# Substitutions in a nanobody against a plant proteasome activator subunit 4-like protein

The target was a proteasome activator subunit 4-like protein from flowering plants (Mesangiospermae), possibly a single domain of it.

Target sequence: MHLYNAWLPPPVAEETKKEKDSFRTVLNSVKNSYKPDDPDSVYSTLKWISVLELFIKAKSELYLEDVAELVQFGIELFNISQNKLYAQVRWGNLLVRVLNKYRKKLAFKVQWRPLYDTLIHTHFTRNTGPEGWRLRQRHFQTITSLVRSCRRFFPAGSALEIWNEFW

Starting nanobody sequence: QVQLQESGGGLVQAGGSLRLSCAASGTTYTPNLMGWYRQAPGKEREFVAAIDYDGEPDYADSVKGRFTISRDNAKNTVYLQMNSLKPEDTAVYYCAVLTPPRGSGALESYWGQGTQVTVSS

The two are predicted to dock like this:
Amino acid sequence: MHLYNAWLPPPVAEETKKEKDSFRTVLNSVKNSYKPDDPDSVYSTLKWISVLELFIKAKSELYLEDVAELVQFGIELFNISQNKLYAQVRWGNLLVRVLNKYRKKLAFKVQWRPLYDTLIHTHFTRNTGPEGWRLRQRHFQTITSLVRSCRRFFPAGSALEIWNEFW
Amino acid sequence: QVQLQESGGGLVQAGGSLRLSCAASGTTYTPNLMGWYRQAPGKEREFVAAIDYDGEPDYADSVKGRFTISRDNAKNTVYLQMNSLKPEDTAVYYCAVLTPPRGSGALESYWGQGTQVTVSS
């Protein structure tokens, strides 16, 4: 065995660890962008969503604890953004992507009740303006996708119950 | 109150098999998800497998092809068939379920007390 080879980590393992460590750094930056005493600061988090999507799209899996933390934080931001539809659309779509990739692996690491309560008890109203209609359409699409991604985490039949409250 | 009863752990030689069982009681609902986590000494609790009420499973990469999760909805019981066991599978195995506590309320996670699995070399 060559001595230099014994001291070098495999390239795939090193790149995987760098990717996981980089994700933690980004997640910390996202959380630092949000100020709990200023709900409008949710808009400051949106610049990170494209970066987060790149990490989620990668073939390798991230540390499950970090992904669960992202999901729990994303639910918080989704819930506080009910009057900030663009922010709610952006965070909702990211949640859909994460949930579709990690599926049941997250089931017991996330508190689903806050998302369930928001979806089952929130009365979403239609926007009456022309540009509001386009955003409302994207919002309906986001809510639809999110309910489908989460249906196994909610009581049986609740997807229909949420649809009745939504429509 | 939802309660979980685990069984089937024990000591086995490497290459052997064990079958874990976990029965959920105290709920009127079929649990939406049932699953298994494990925790080795000095390590964090890690995902092993989960199965939804339609019988669709997910597995950790480290156990795919060796472990099989299944459930019996009539008994609210989840099973983990563990084959080709390795010393690194040694851990306390915890059952988990995601189910409403009562009525049509939000889902909550419930955990068993754990069962020891020891795989000797």

The site centered on two stretches of the target, Arg103 to Tyr116 and Arg152 to Ala156, which mixed helix with loop and basic side chains with aromatic ones. Residues are numbered sequentially along each chain, not by an antibody scheme. Every structure, and every verdict on binding, came from computation rather than measurement. Each candidate was built on and compared with the template, meaning the best design up to that point.

1. Asp58Val/Gly105Asp had a large predicted loss as its consequence for complex formation. In the template, Asp58 of CDR2 formed a salt bridge with target Arg103 and a hydrogen bond to the backbone of target Lys104, while Gly105 of CDR3 only grazed the target. The candidate gave no reliable bound model. Valine's side chain can make neither polar interaction, a plausible cause, although the new aspartate may have contributed.

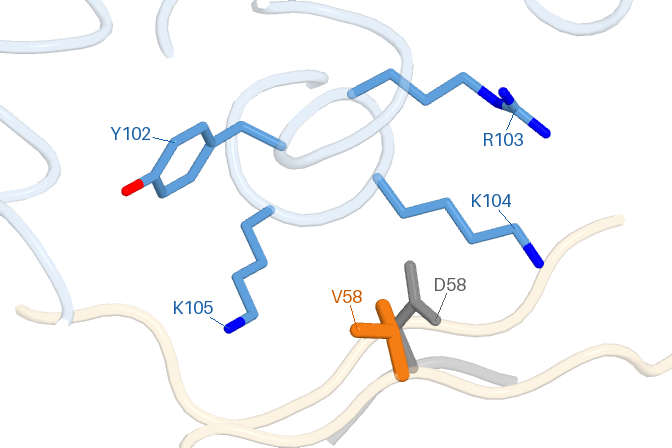
Asp58Val near target Arg103, Lys104 and Lys105, with the old side chain gray, the new one orange and target residues blue. Only one of the repeated predictions is pictured each time, with dashes for its possible hydrogen bonds; only those that persist from model to model count as bonds in the text.

2. Against the target, the Tyr29Ser/Glu56Asp form was predicted to perform better than the template. Position 29 in CDR1 had no lasting contact as either residue. In CDR2, Glu56 had only brushed the target, whereas Asp56 formed salt bridges with target Arg103 and Lys104 and a backbone hydrogen bond to Lys104. The binder's Asp52 stopped resting against target Arg152. The shorter acid probably placed its charge better, though it was not tested alone. Both substitutions entered the template.

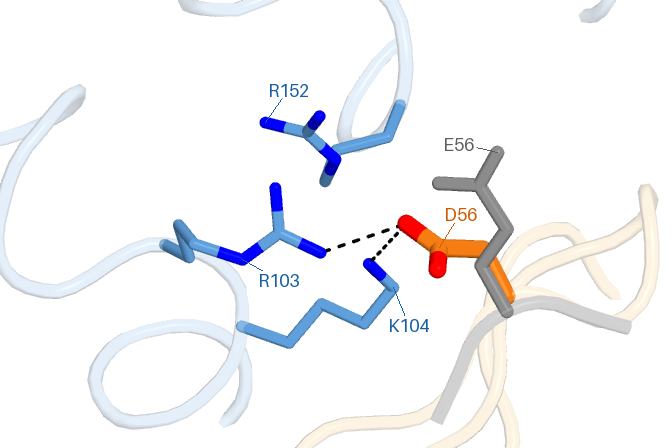
Glu56Asp beside target Arg103, Lys104 and Arg152.

3. Ala96Val/Leu98Gln was computed to be strongly unfavorable for binding. Both CDR3 residues had lain against target Phe108, and Leu98 also reached target Trp112 and Phe153. No dependable pose emerged. Glutamine would bring a polar amide into this aromatic cluster and valine would add bulk, so either could have been responsible.

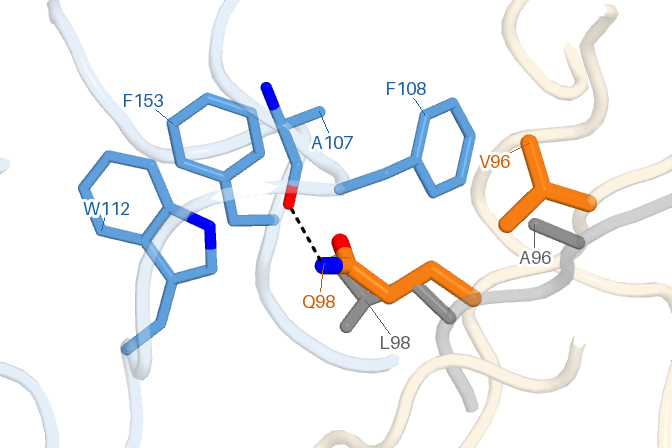
Ala96Val/Leu98Gln with target Phe108, Trp112 and Phe153.

4. The binder was next modified through Asp58Pro/Ser109Thr, and its predicted affinity fell sharply. Ser109 in CDR3 had been at the fringe of target Ala107 and Phe108, and the candidate could not be placed with confidence. Proline removed the charge that paired with target Arg103 and may also have strained the binder's backbone, making it the likelier culprit.

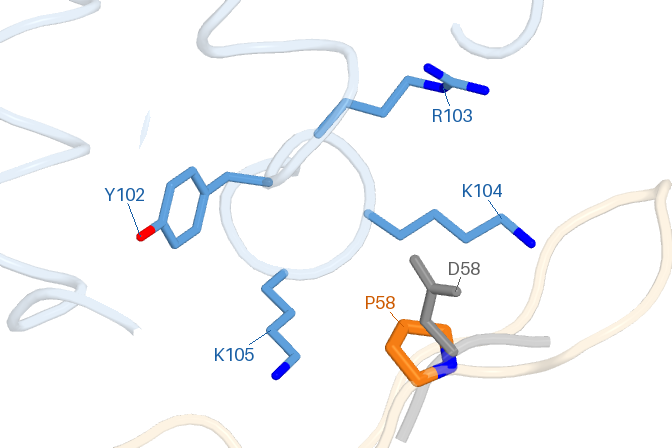
Asp58Pro near target Arg103, Lys104 and Lys105.

5. Grafting Gly35Ile onto the template greatly loosened its modelled grip on the target. Gly35 of CDR1 had made only glancing contact with target Phe108, and with isoleucine no convincing complex formed. A residue with little contact can still matter: glycine may have left room for the target's ring, or suited the nanobody's own fold.

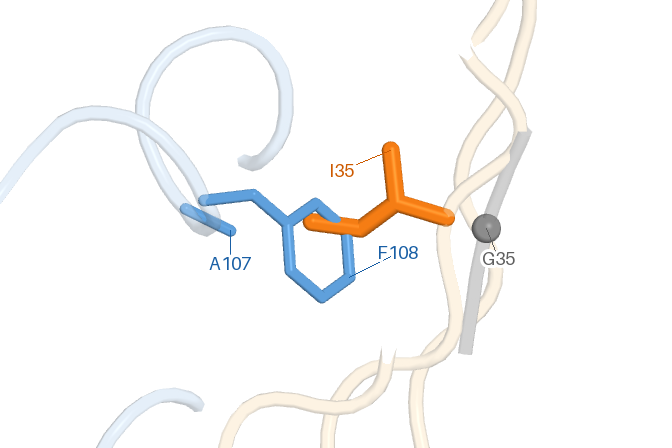
Gly35Ile laid onto the template's pose, next to target Ala107 and Phe108.

6. The computed binding call for Leu33Glu/Pro101Val was a large loss. Leu33 of CDR1 had nestled among target Lys104, Phe108, Arg152 and Phe153, while Pro101 of CDR3 had no persistent partner. The candidate's placement was uncertain. Despite the basic neighbors, burying a carboxylate against two phenylalanines was probably costly, and losing proline may also have altered the loop.

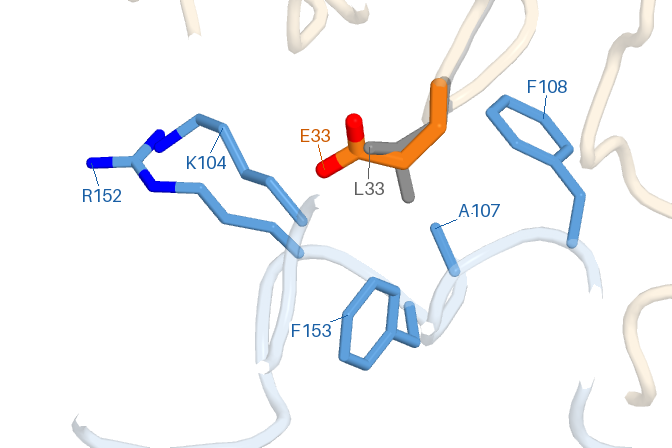
Leu33Glu among target Lys104, Phe108, Arg152 and Phe153.

7. For Gly35Asp, the predicted consequence was a large loss of binding. The light contact with target Phe108 gave way to a model with no trustworthy pose. A small acid had now failed here just as a branched hydrocarbon had, which pointed to limited space more than to polarity.

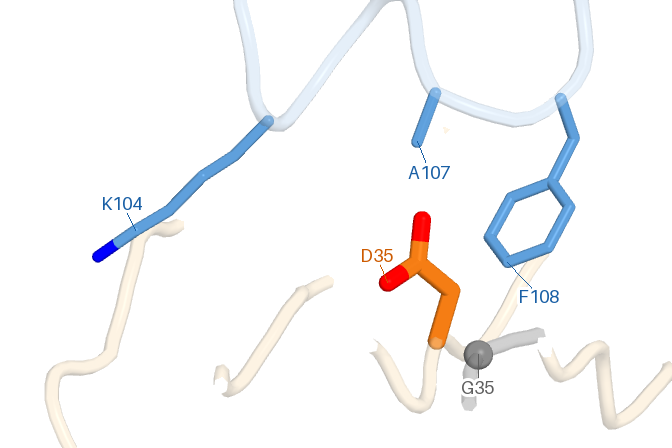
Gly35Asp near target Lys104, Ala107 and Phe108.

8. The Ala50Tyr/Ile51Val form was expected to perform far worse against the target than the template. Both CDR2 residues had skimmed target Lys104, with Ala50 also close to target Phe108. No bound arrangement was well supported. Tyrosine was much the larger change and may have crowded the interface, but the two effects were not separated.

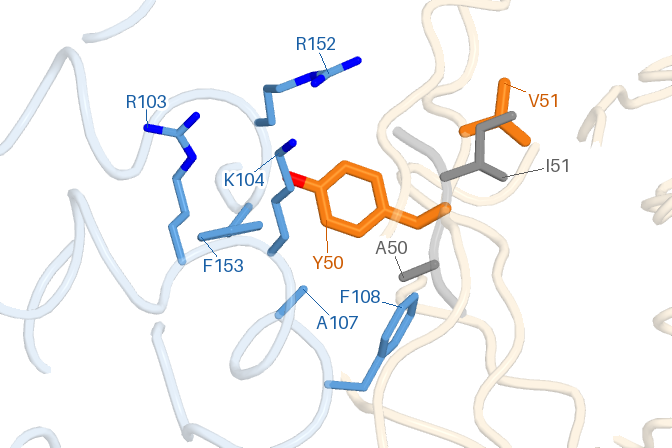
Ala50Tyr/Ile51Val facing target Lys104 and Phe108.

9. Asn32Trp/Asp56Gln was strongly unfavorable for predicted binding. Asn32 of CDR1 had hydrogen-bonded to the backbone of target Phe154, and Asp56 had bridged target Arg103 and Lys104. The candidate found no reliable pose. A bulky indole is a poor stand-in for a small amide and glutamine lacks a charge, so two polar anchors were probably disturbed together.

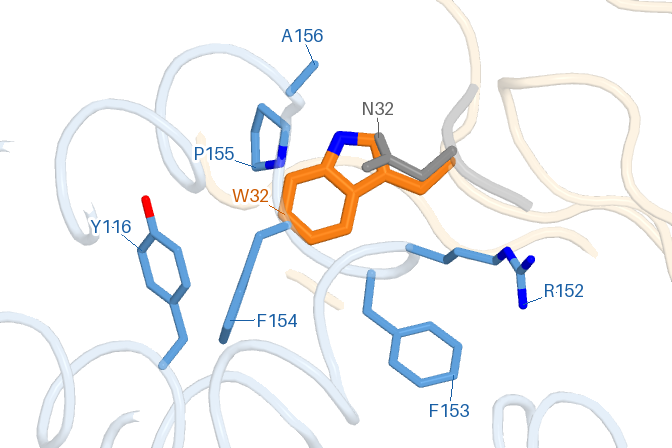
Asn32Trp beside target Arg152, Phe153, Phe154 and Pro155.

10. With the binder modified through Asp58Tyr/Gly105Phe, its computed affinity dropped steeply. Aromatic rings replaced the acid paired with target Arg103 and the glycine near target Tyr116 and Pro155, and no credible complex resulted. Loss of the salt bridge again offered an explanation, as did extra bulk in CDR3.

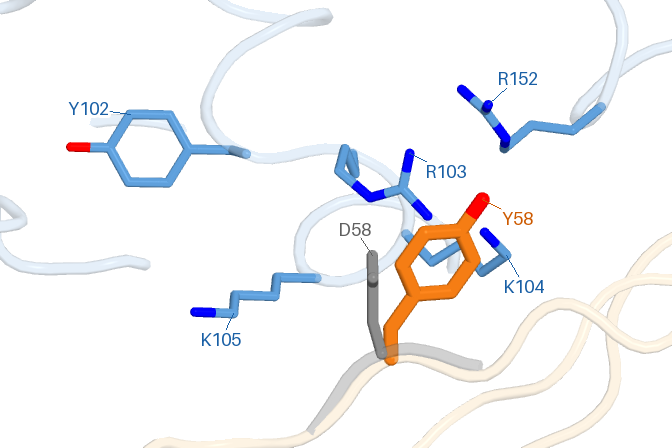
Asp58Tyr laid onto the template's pose, near target Arg103, Lys104 and Lys105.

11. Grafting Asp58Glu/Leu98Glu onto the template severely weakened its predicted hold. Glu58 lay against target Lys104 and Lys105 but kept neither the Arg103 salt bridge nor the backbone hydrogen bond. Glu98 hydrogen-bonded to target Trp112 and the Phe108 backbone, yet packed only against Phe108, where leucine had engaged three rings.

   Elsewhere, the binder's Asp54 gained a salt bridge to target Arg152 and its Ala106 met target Tyr116. However, its Leu33 lost target Arg152 and Phe153, and its Asp56 lost the bridge to target Arg103. The new contacts apparently could not repay these losses, and keeping the charge at position 58 did not preserve its interactions.

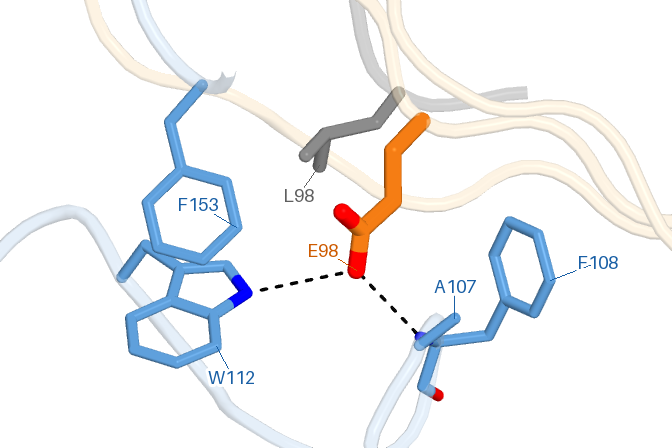
Leu98Glu with target Phe108, Trp112 and Phe153.

12. For Asp56Phe, the modelled binding call was a large loss. Aspartate had paired with target Arg103 and Lys104, while phenylalanine yielded no dependable pose. This single substitution isolated the position. Taken with the glutamate and glutamine variants, it suggested a need for both negative charge and a short side chain.

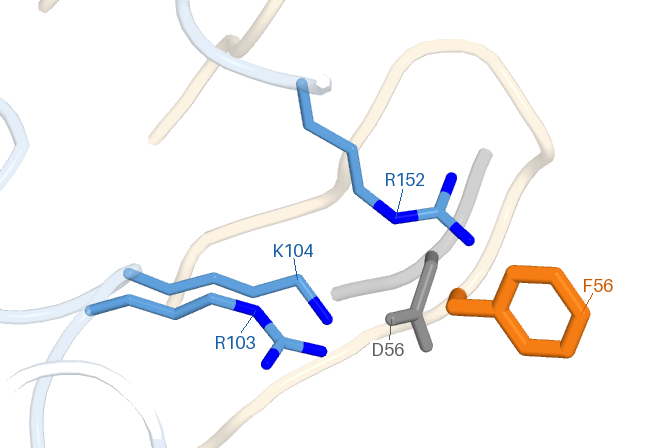
Asp56Phe beside target Arg103, Lys104 and Arg152.

13. The consequence of Leu107Asn/Ser109Thr for complex formation was a predicted gain. Leu107 of CDR3 had rested on target Phe153, Phe154 and Pro155. Asn107 stayed against Pro155 and added a hydrogen bond to the Phe153 backbone, while Thr109 packed against target Phe108, which serine had hardly reached. An amide suits exposed backbone and threonine's methyl suits an aromatic face, so either or both may have helped. Both were carried forward, and threonine's presence here cast further suspicion on proline in candidate 4.

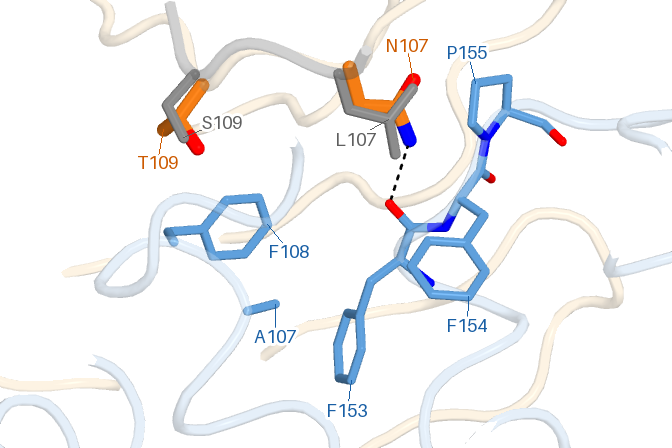
Leu107Asn/Ser109Thr with target Phe108, Phe153, Phe154 and Pro155.

14. Against the target, the Gly35Lys/Gly105Asn form fared far worse than the template in prediction. The glycines had lightly touched target Phe108 and Pro155, respectively, and the candidate had no secure pose. The earlier results at position 35 suggested that lysine alone could account for this, leaving the effect of asparagine unresolved.

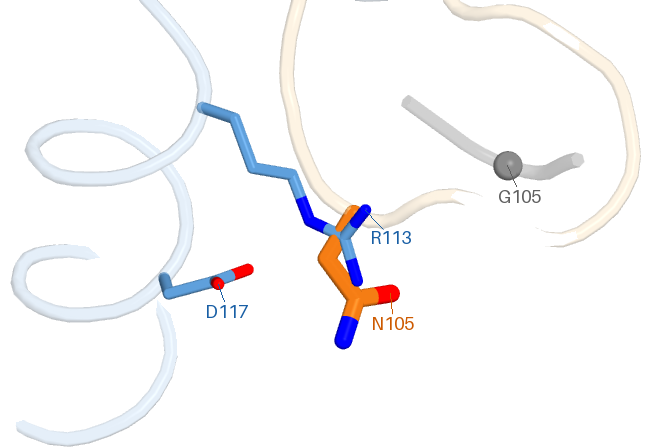
Gly105Asn laid onto the template's pose, near target Arg113 and Asp117.

15. Leu33Ile was predicted to be favorable for binding. Leucine in this template had contacted target Lys104, Phe108 and Phe153. Isoleucine kept these and also reached target Ala107 and Arg152. The binder's Phe47 gained contact with target Leu64, while its Asn32 and Ala50 stopped packing against target Pro155 and Lys104, respectively. Moving the branch point while staying hydrophobic apparently improved the fit, and the substitution was kept.

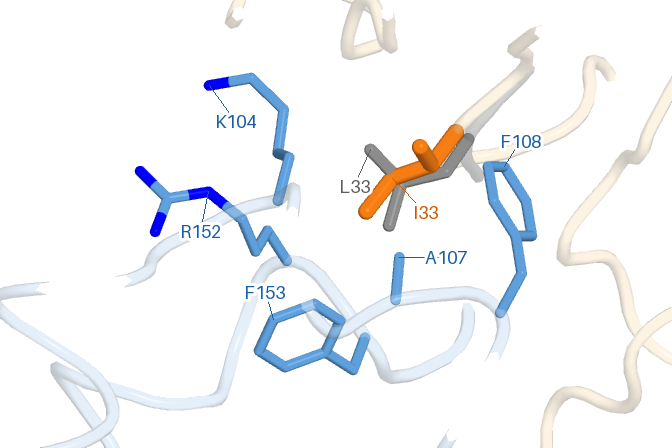
Leu33Ile among target Lys104, Ala107, Phe108, Arg152 and Phe153.

The best design overall carried Tyr29Ser/Leu33Ile/Glu56Asp/Leu107Asn/Ser109Thr. It was predicted to bind far better than the starting nanobody, with a confidently modelled interface.

Final sequence: QVQLQESGGGLVQAGGSLRLSCAASGTTSTPNIMGWYRQAPGKEREFVAAIDYDGDPDYADSVKGRFTISRDNAKNTVYLQMNSLKPEDTAVYYCAVLTPPRGSGANETYWGQGTQVTVSS

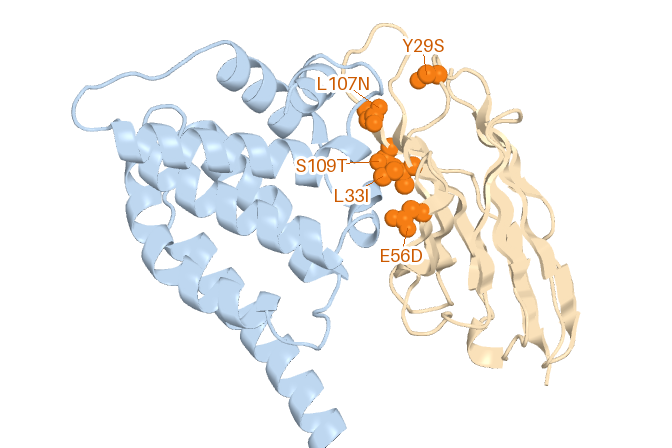
The whole final complex, with the target pale blue, the binder pale orange and side chains that differ from the start as orange spheres.

For this target, the predictions favored a close nonpolar fit over the aromatic cluster of Phe108, Trp112 and Phe153. The binder supplied it through Ile33, Ala96, Leu98 and Thr109, supported by framework Tyr37 and Trp111, which were never varied. Beside that cluster, target Arg103 and Lys104 were best met by short acids, the binder's Asp56 and Asp58, with Asp52 also pairing with Lys104. The target backbone from Arg152 to Phe154 took hydrogen bonds from small amides, the binder's Asn32 and Asn107.

The predictions argued most directly against adding a side chain at binder position 35 or putting an aromatic ring at 56. Less certainly, because the substitutions came in pairs, they disfavored replacing Asp58, placing polar or charged groups at 33 and 98, and adding bulk at 32, 50, 96 or 105. Overall, they favored small adjustments of length and shape that kept the acids on the target's basic patch and the nonpolar residues on its rings.